Researcher: The target is small ribosomal subunit protein bS16 from Flavobacteriales.

Target sequence: MSVKIRLKRIGKKHKPIYHIVVADSRSPRDGKFIEKLGTYNPHTDPPSIVLKMEDAVSWLMKGAQPTNTVRSILSKNGVLLKKHLLEGVKKGVLTDEECHKRFHGWYKKYKI

Starting binder: MREERLKIMEKLYEIVKEIGEEEDYELFESYIKRVKKGEVKDSKWFINLMIETIEYYIEELENQ

Structure prediction before any mutation:
């Protein structure tokens, strides 16, 4: 069973907003999904992104495959970094404290 | 200067259309339409999103 993280178009056809969703890879693009991870509003500059960080990281660690546009969005919001750091914790290369410290450092630099 | 950035965005979009999937680039098309209509400003953030998306497609090709 292949699971993807993809954009689902929502809202009015003149002003689409997108949900970032986990779905079976065989499901239609705008069809049913397993879980909503957040929203992407392209009508602002920069676009507004709201994400359930921990849920997104968890699905990625389980092997969910983001589409390449979603992958870029997740990268810009620090999800891919958090996944990488948590993998280091799982392997025993980092402590939880070191993971938090490195992620927080990134967040201050790129999200302020 | 705005016209030059719009030309860059259109070229990046054409690359994604050639190598990517419609599911991934639909939002690029929508954004470019709104920039052309003057409803939003072109933004460095969005151009960088397009570039990063293309890099991921190139990565996929290299791993085949």
């Amino acid at each position: 069973m292949s699971v993807k993280i993809r954009l689902k178009r929502i809202g009015k056809k003149h002003k689409p907003i997108y949900h970032i969703v986990v779905a079976d890879s065989r499901s239609p693009r705008d069809g049913k999904f397993i879980e909503k991870l957040g929203t992407y509003n392209p009508h602002t500059d920069p676009p507004s992104i709201v994400l359930k960080m921990e849920d997104a990281v968890s699905w990625l660690m389980k092997g969910a495959q983001p589409t390449n546009t979603v992958r870029s969005i997740l990268s810009k919001n620090g999800v891919l970094l958090k996944k990488h750091l948590l993998e280091g914790v799982k392997k025993g290369v980092l402590t939880d404290e070191e993971c938090h410290k490195r992620f927080h450092g990134w967040y201050k630099k790129y999200k302020i | 200067m705005r016209e030059e950035r719009l030309k860059i965005m259109e070229k990046l979009y054409e690359i994604v259309k050639e190598i990517g999937e419609e599911e991934d680039y639909e939002l690029f098309e929508s954004y470019i339409k709104r920039v052309k209509k003057g409803e939003v400003k072109d933004s460095k953030w969005f151009i960088n999103l397009m570039i990063e998306t293309i890099e991921y497609y190139i990565e996929e090709l290299e791993n085949q």

Modeller: Every structure and every effect on binding here is a computed prediction, not a measurement.

Researcher: The binder's E52, in helix 3, lies against the target's S72, hydrogen-bonds to S75 and forms a salt bridge with K76. Would E52M make a poorer binder?

Modeller: Yes, a poorer one by prediction, with no reliable placement on the target. Methionine cannot keep the salt bridge, which this design may depend on.

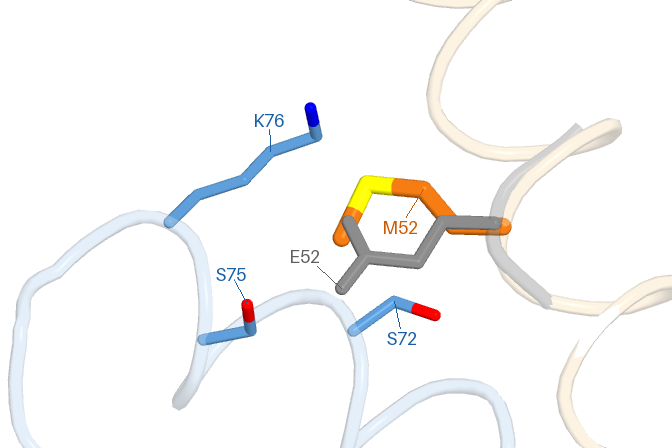
E52M laid onto the parent's pose, with the old side chain gray, the new one orange and the target's S72, S75 and K76 blue. Dashes in these pictures mark polar contacts in a single prediction; some don't hold up in repeat predictions, and the text doesn't count them.

Researcher: Also in helix 3, E59 pairs with the target's R71. Does E59W leave binding better or worse?

Modeller: Worse, as modelled, and the binder's position becomes uncertain. A bulky, neutral ring probably cannot replace that charge pairing.

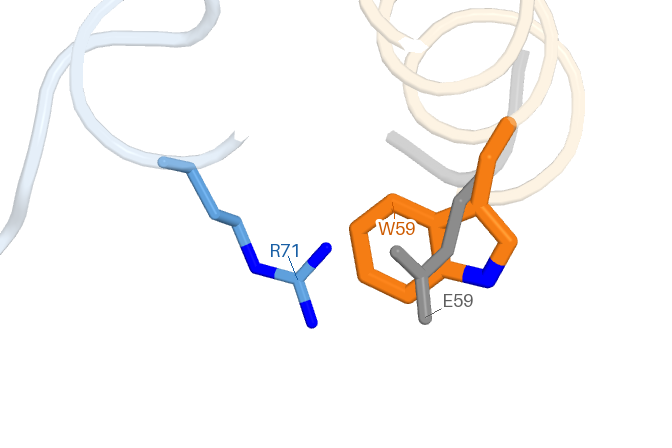
E59W beside the target's R71.

Researcher: What is your verdict on Y57N? This helix 3 tyrosine rests against the target's N68.

Modeller: Favourable; predicted binding rises, and this becomes the parent. The asparagine only grazes N68, while the binder's E22 gains a salt bridge to the target's R29. A smaller side chain may let the binder settle differently.

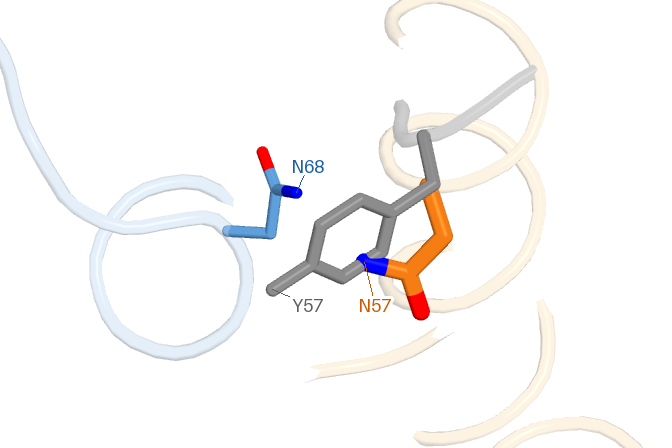
Y57N beside the target's N68.

Researcher: Suppose we take L49F+E52M. The binder's L49 touches S72, I73 and K76 on a target helix, and E52 holds S72, S75 and K76. Is that a poorer binder?

Modeller: No, it is predicted to be much better, and both edits carry forward. F49 covers the same residues as leucine, and M52 lies along S72 and K76. The binder's N48 gains a hydrogen bond to K76, though E22 loses its salt bridge. The pair may form a snugger hydrophobic patch. E52M alone hurt the starting design, so context matters, but L49F is not isolated and cannot take sole credit.

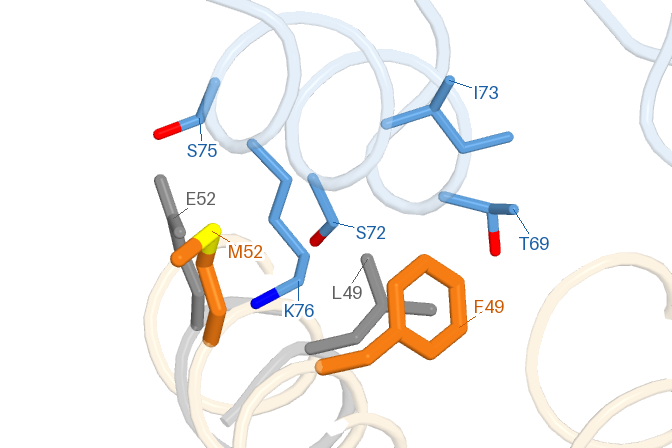
L49F+E52M with the target's T69, S72, I73, S75 and K76.

Researcher: N57 now nestles against the target's N68 and hydrogen-bonds to it. Is the reversal, N57Y, better or worse?

Modeller: Far worse in the prediction, with no dependable binding arrangement. The small amide seems to suit N68 better than a large ring does.

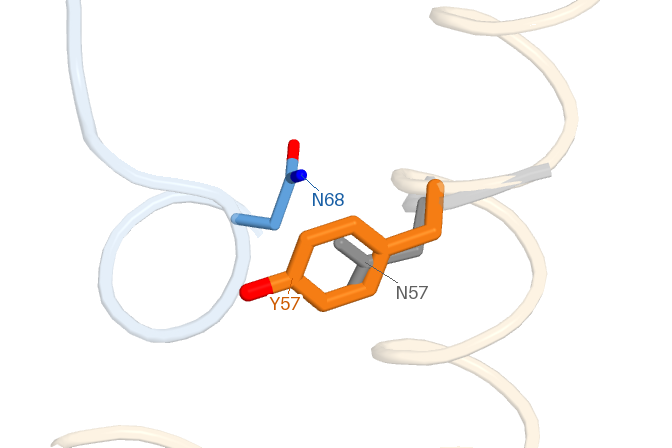
N57Y laid onto the parent's pose, near the target's N68.

Researcher: How do you judge Y56Q? The helix 3 tyrosine lies across the target's N68, R71 and S72.

Modeller: Strongly unfavourable; computed binding falls and no clear pose emerges. Glutamine lacks the flat face that probably lets tyrosine cover those side chains.

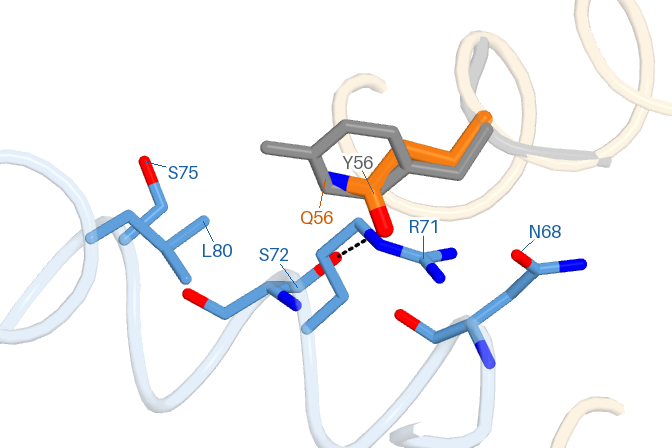
Y56Q with the target's N68, R71, S72, S75 and L80.

Researcher: S30, in helix 2, has no consistent contact with the target. Would S30V weaken binding?

Modeller: No, predicted binding improves, and this is the new parent. Valine meets the target's P42, plausibly a good match of nonpolar surfaces. The binder's E26 also gains contact and a hydrogen bond with the target's Y18, and E22 recovers its salt bridge to R29.

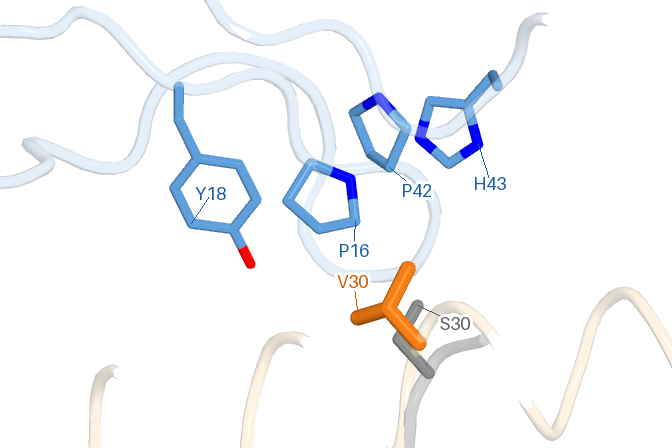
S30V with the target's P16, Y18, P42 and H43.

Researcher: Is D42L+W45F better or worse? The binder's loop residue D42 skims the target's D45, while W45, in helix 3, sits among the target's P46, P47, I49, K76 and I112.

Modeller: Much worse, as computed, and the complex cannot be placed with confidence. The smaller ring may underfill that largely nonpolar site, but the loop edit could also be responsible.

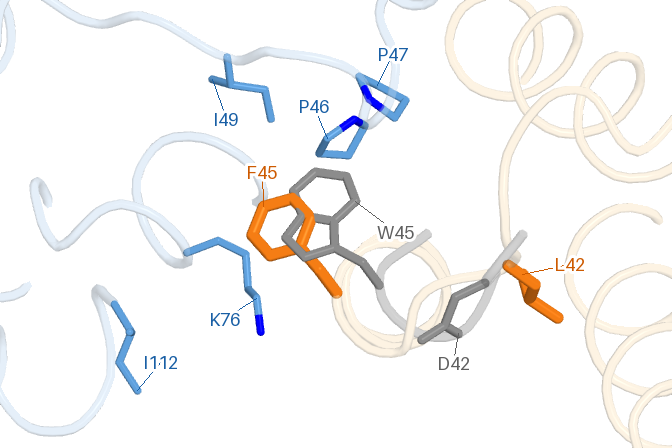
D42L+W45F with the target's P46, P47, I49, K76 and I112.

Researcher: What about E22Q? This helix 2 glutamate has the salt bridge to the target's R29.

Modeller: Neutral; predicted binding is about flat, and the parent stays. Glutamine hardly reaches R29, so the bridge appears dispensable, perhaps because the binder's E26 also pairs with that arginine.

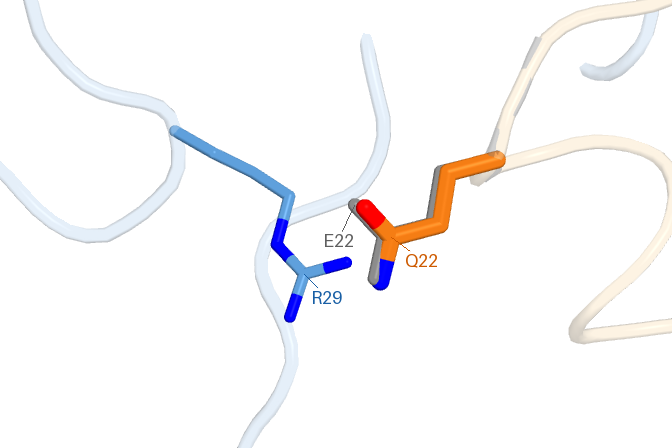
E22Q beside the target's R29.

Researcher: The binder's F46, in helix 3, only brushes the target's Y40 and P47. Would F46V make a poorer binder?

Modeller: No, it is expected to be about as good, and the parent is unchanged. Valine settles against P47. The binder's Y31 gains a hydrogen bond to the target's Y40 while E26 loses its hold on Y18, so gains and losses may cancel.

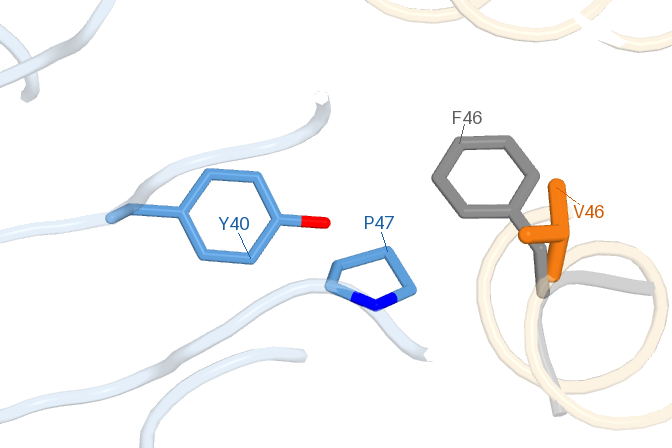
F46V with the target's Y40 and P47.

Researcher: Does W45R+F49I help or hurt? W45 occupies the site by the target's P46, P47 and I49, and the binder's F49 covers S72, I73 and K76.

Modeller: It hurts predicted binding badly. R45 trades the tryptophan's contacts for a hydrogen bond to the target's N77, and the new isoleucine misses S72. Losing both aromatic surfaces is the likely cause, though their shares cannot be separated.

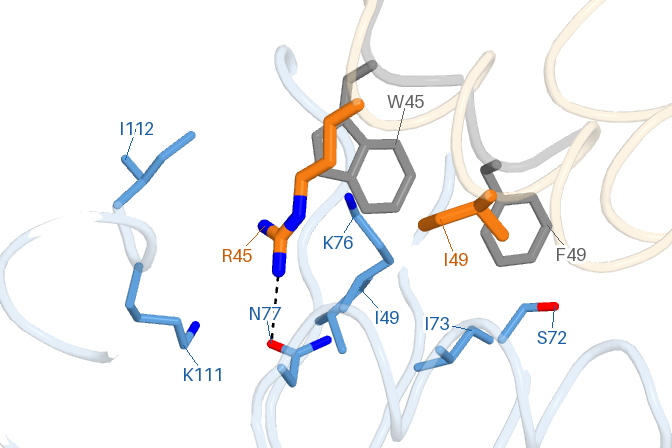
W45R+F49I with the target's I49, S72, I73, K76, N77 and I112.

Researcher: And your verdict on W45I alone, replacing the ring that spans the target's P46, P47, I49, K76 and I112?

Modeller: Unfavourable; modelled binding drops. Isoleucine makes only glancing contact with P46 and K76. Being hydrophobic seems insufficient here without tryptophan's breadth.

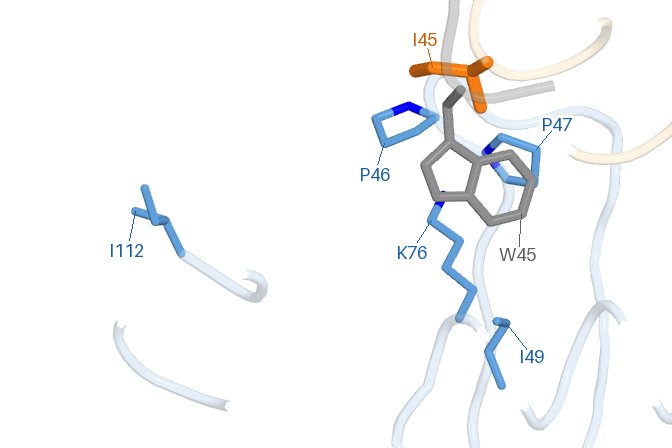
W45I with the target's P46, P47, I49, K76 and I112.

Researcher: D24, in helix 2, hydrogen-bonds to both the backbone and side chain of the target's T69. Would D24Y be a poorer binder?

Modeller: Yes, much poorer by prediction. Tyrosine leans on T69 without those bonds, and the binder's neighbouring E22, E23 and E26 lose contacts too. A short carboxylate probably suits this spot near the start of a target helix, where backbone NH groups need partners.

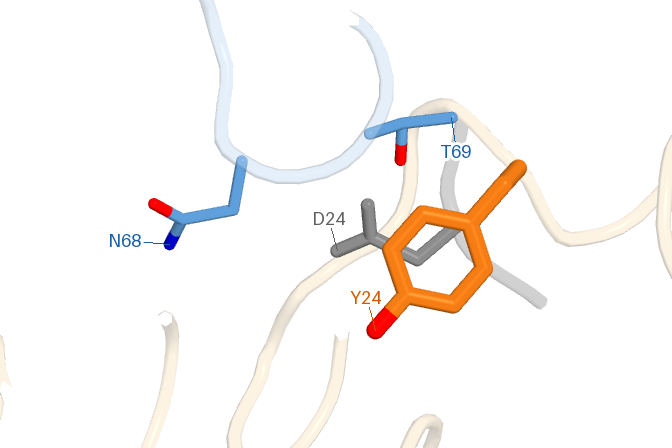
D24Y with the target's N68 and T69.

Researcher: Is Y56G better or worse, taking away the ring that lies on the target's N68, R71 and S72?

Modeller: Worse, as predicted. Glycine scarcely meets N68, the binder's N57 loses its grip on that residue, and E59 loses its salt bridge to R71. The ring may steady its neighbours. The contacts do not explain why glutamine costs more than glycine.

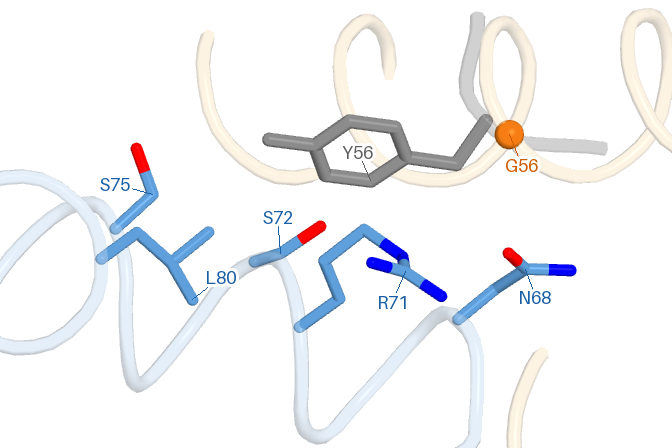
Y56G with the target's N68, R71, S72, S75 and L80.

Researcher: How do you rate F49W? The phenylalanine sits against the target's S72, I73 and K76.

Modeller: Very unfavourable; expected binding falls sharply. Tryptophan keeps those contacts, reaches the target's Y40 and hydrogen-bonds to S72. However, the binder's M52 leaves S75, and T53 loses a backbone hydrogen bond with S72. The larger ring may wedge the helices apart.

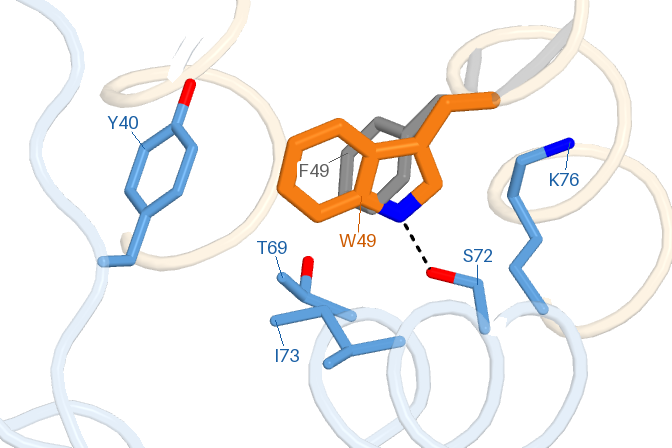
F49W with the target's Y40, T69, S72, I73 and K76.

Researcher: R34, in helix 2, lies against H43 in a target loop and hydrogen-bonds to the backbone at P42 and T44. Would R34Y weaken binding?

Modeller: Yes, greatly, in the prediction. Tyrosine still touches H43 and hydrogen-bonds to it and to the backbone of the target's H14. But the original backbone bonds vanish, as does the binder's E26 contact with Y18. Arginine's branched tip probably clasps the loop's carbonyls as a single hydroxyl cannot.

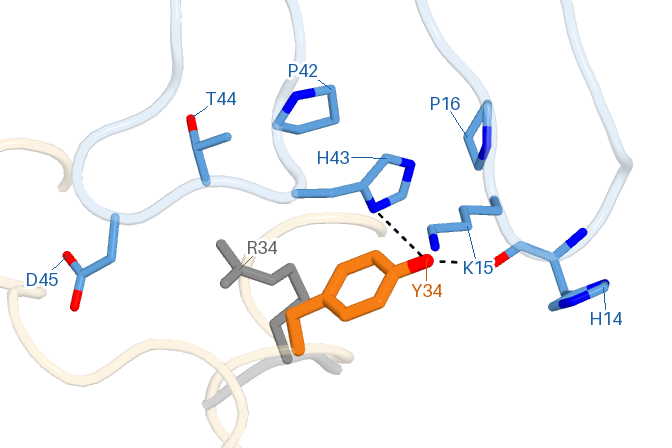
R34Y with the target's H14, P42, H43 and T44.

Researcher: Is E26D+Y56R better or worse? E26, in helix 2, pairs with the target's R9 and R29 and both touches and hydrogen-bonds to Y18; Y56 covers N68, R71 and S72.

Modeller: Far worse, as modelled. D26 keeps the polar links but no longer rests on Y18. R56 hydrogen-bonds to S72 and stays against N68 and R71, bringing positive charges together. Repulsion is plausible, though the shorter acid may contribute.

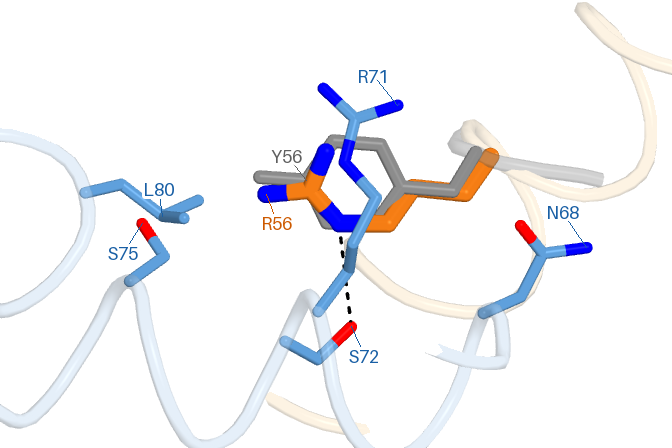
Y56R with the target's N68, R71, S72, S75 and L80.

Researcher: What is the verdict on E23Y+Y56W? E23, in helix 2, fits against the target's L7, T67 and T69, hydrogen-bonding to T67 and the L7 backbone. Y56 again starts on N68, R71 and S72.

Modeller: Strongly unfavourable for predicted binding, with no trustworthy pose. Either enlarged side chain could crowd its site, and losing glutamate's hydrogen bonds may add to the cost.

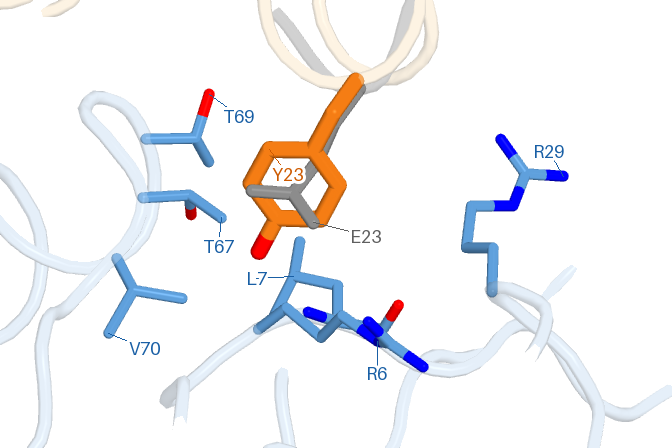
E23Y laid onto the parent's pose, with the target's R6, L7, R29, T67, T69 and V70.

Researcher: Which design comes out best overall?

Modeller: The one carrying S30V+L49F+E52M+Y57N. It is predicted to bind far better than the start, with a confidently modelled interface.

Final binder: MREERLKIMEKLYEIVKEIGEEEDYELFEVYIKRVKKGEVKDSKWFINFMIMTIEYNIEELENQ

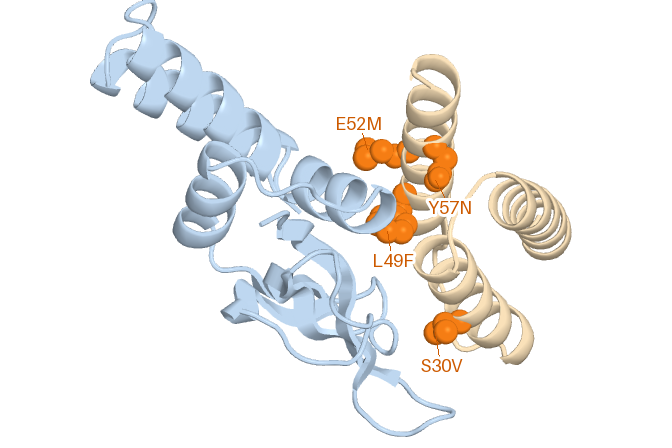
The final complex, with the target pale blue, the binder pale orange and side chains that differ from the start as orange spheres.

Researcher: What does this target want from a binder?

Modeller: On binder helix 3, the predictions favour fitted aromatic rings: W45 in the site by the target's P46, P47 and I49, F49 against S72, I73 and K76, and Y56 across N68, R71 and S72. They favour M52 in the company of F49, a small amide at 57 for the target's N68, and probably an acid at 59 for R71.

On helix 2, they favour D24 bonding to the target's T69, a small nonpolar residue at 30 against P42, and R34 holding the loop backbone. E23 and E26 look worth keeping for their polar contacts, though neither is changed alone. Binder positions 22 and 46 appear more tolerant.

The predictions argue against shrinking the rings at 45 or 56, enlarging the one at 49, putting tyrosine at 24, 34 or 57, and, less certainly, placing a positive charge beside the target's R71.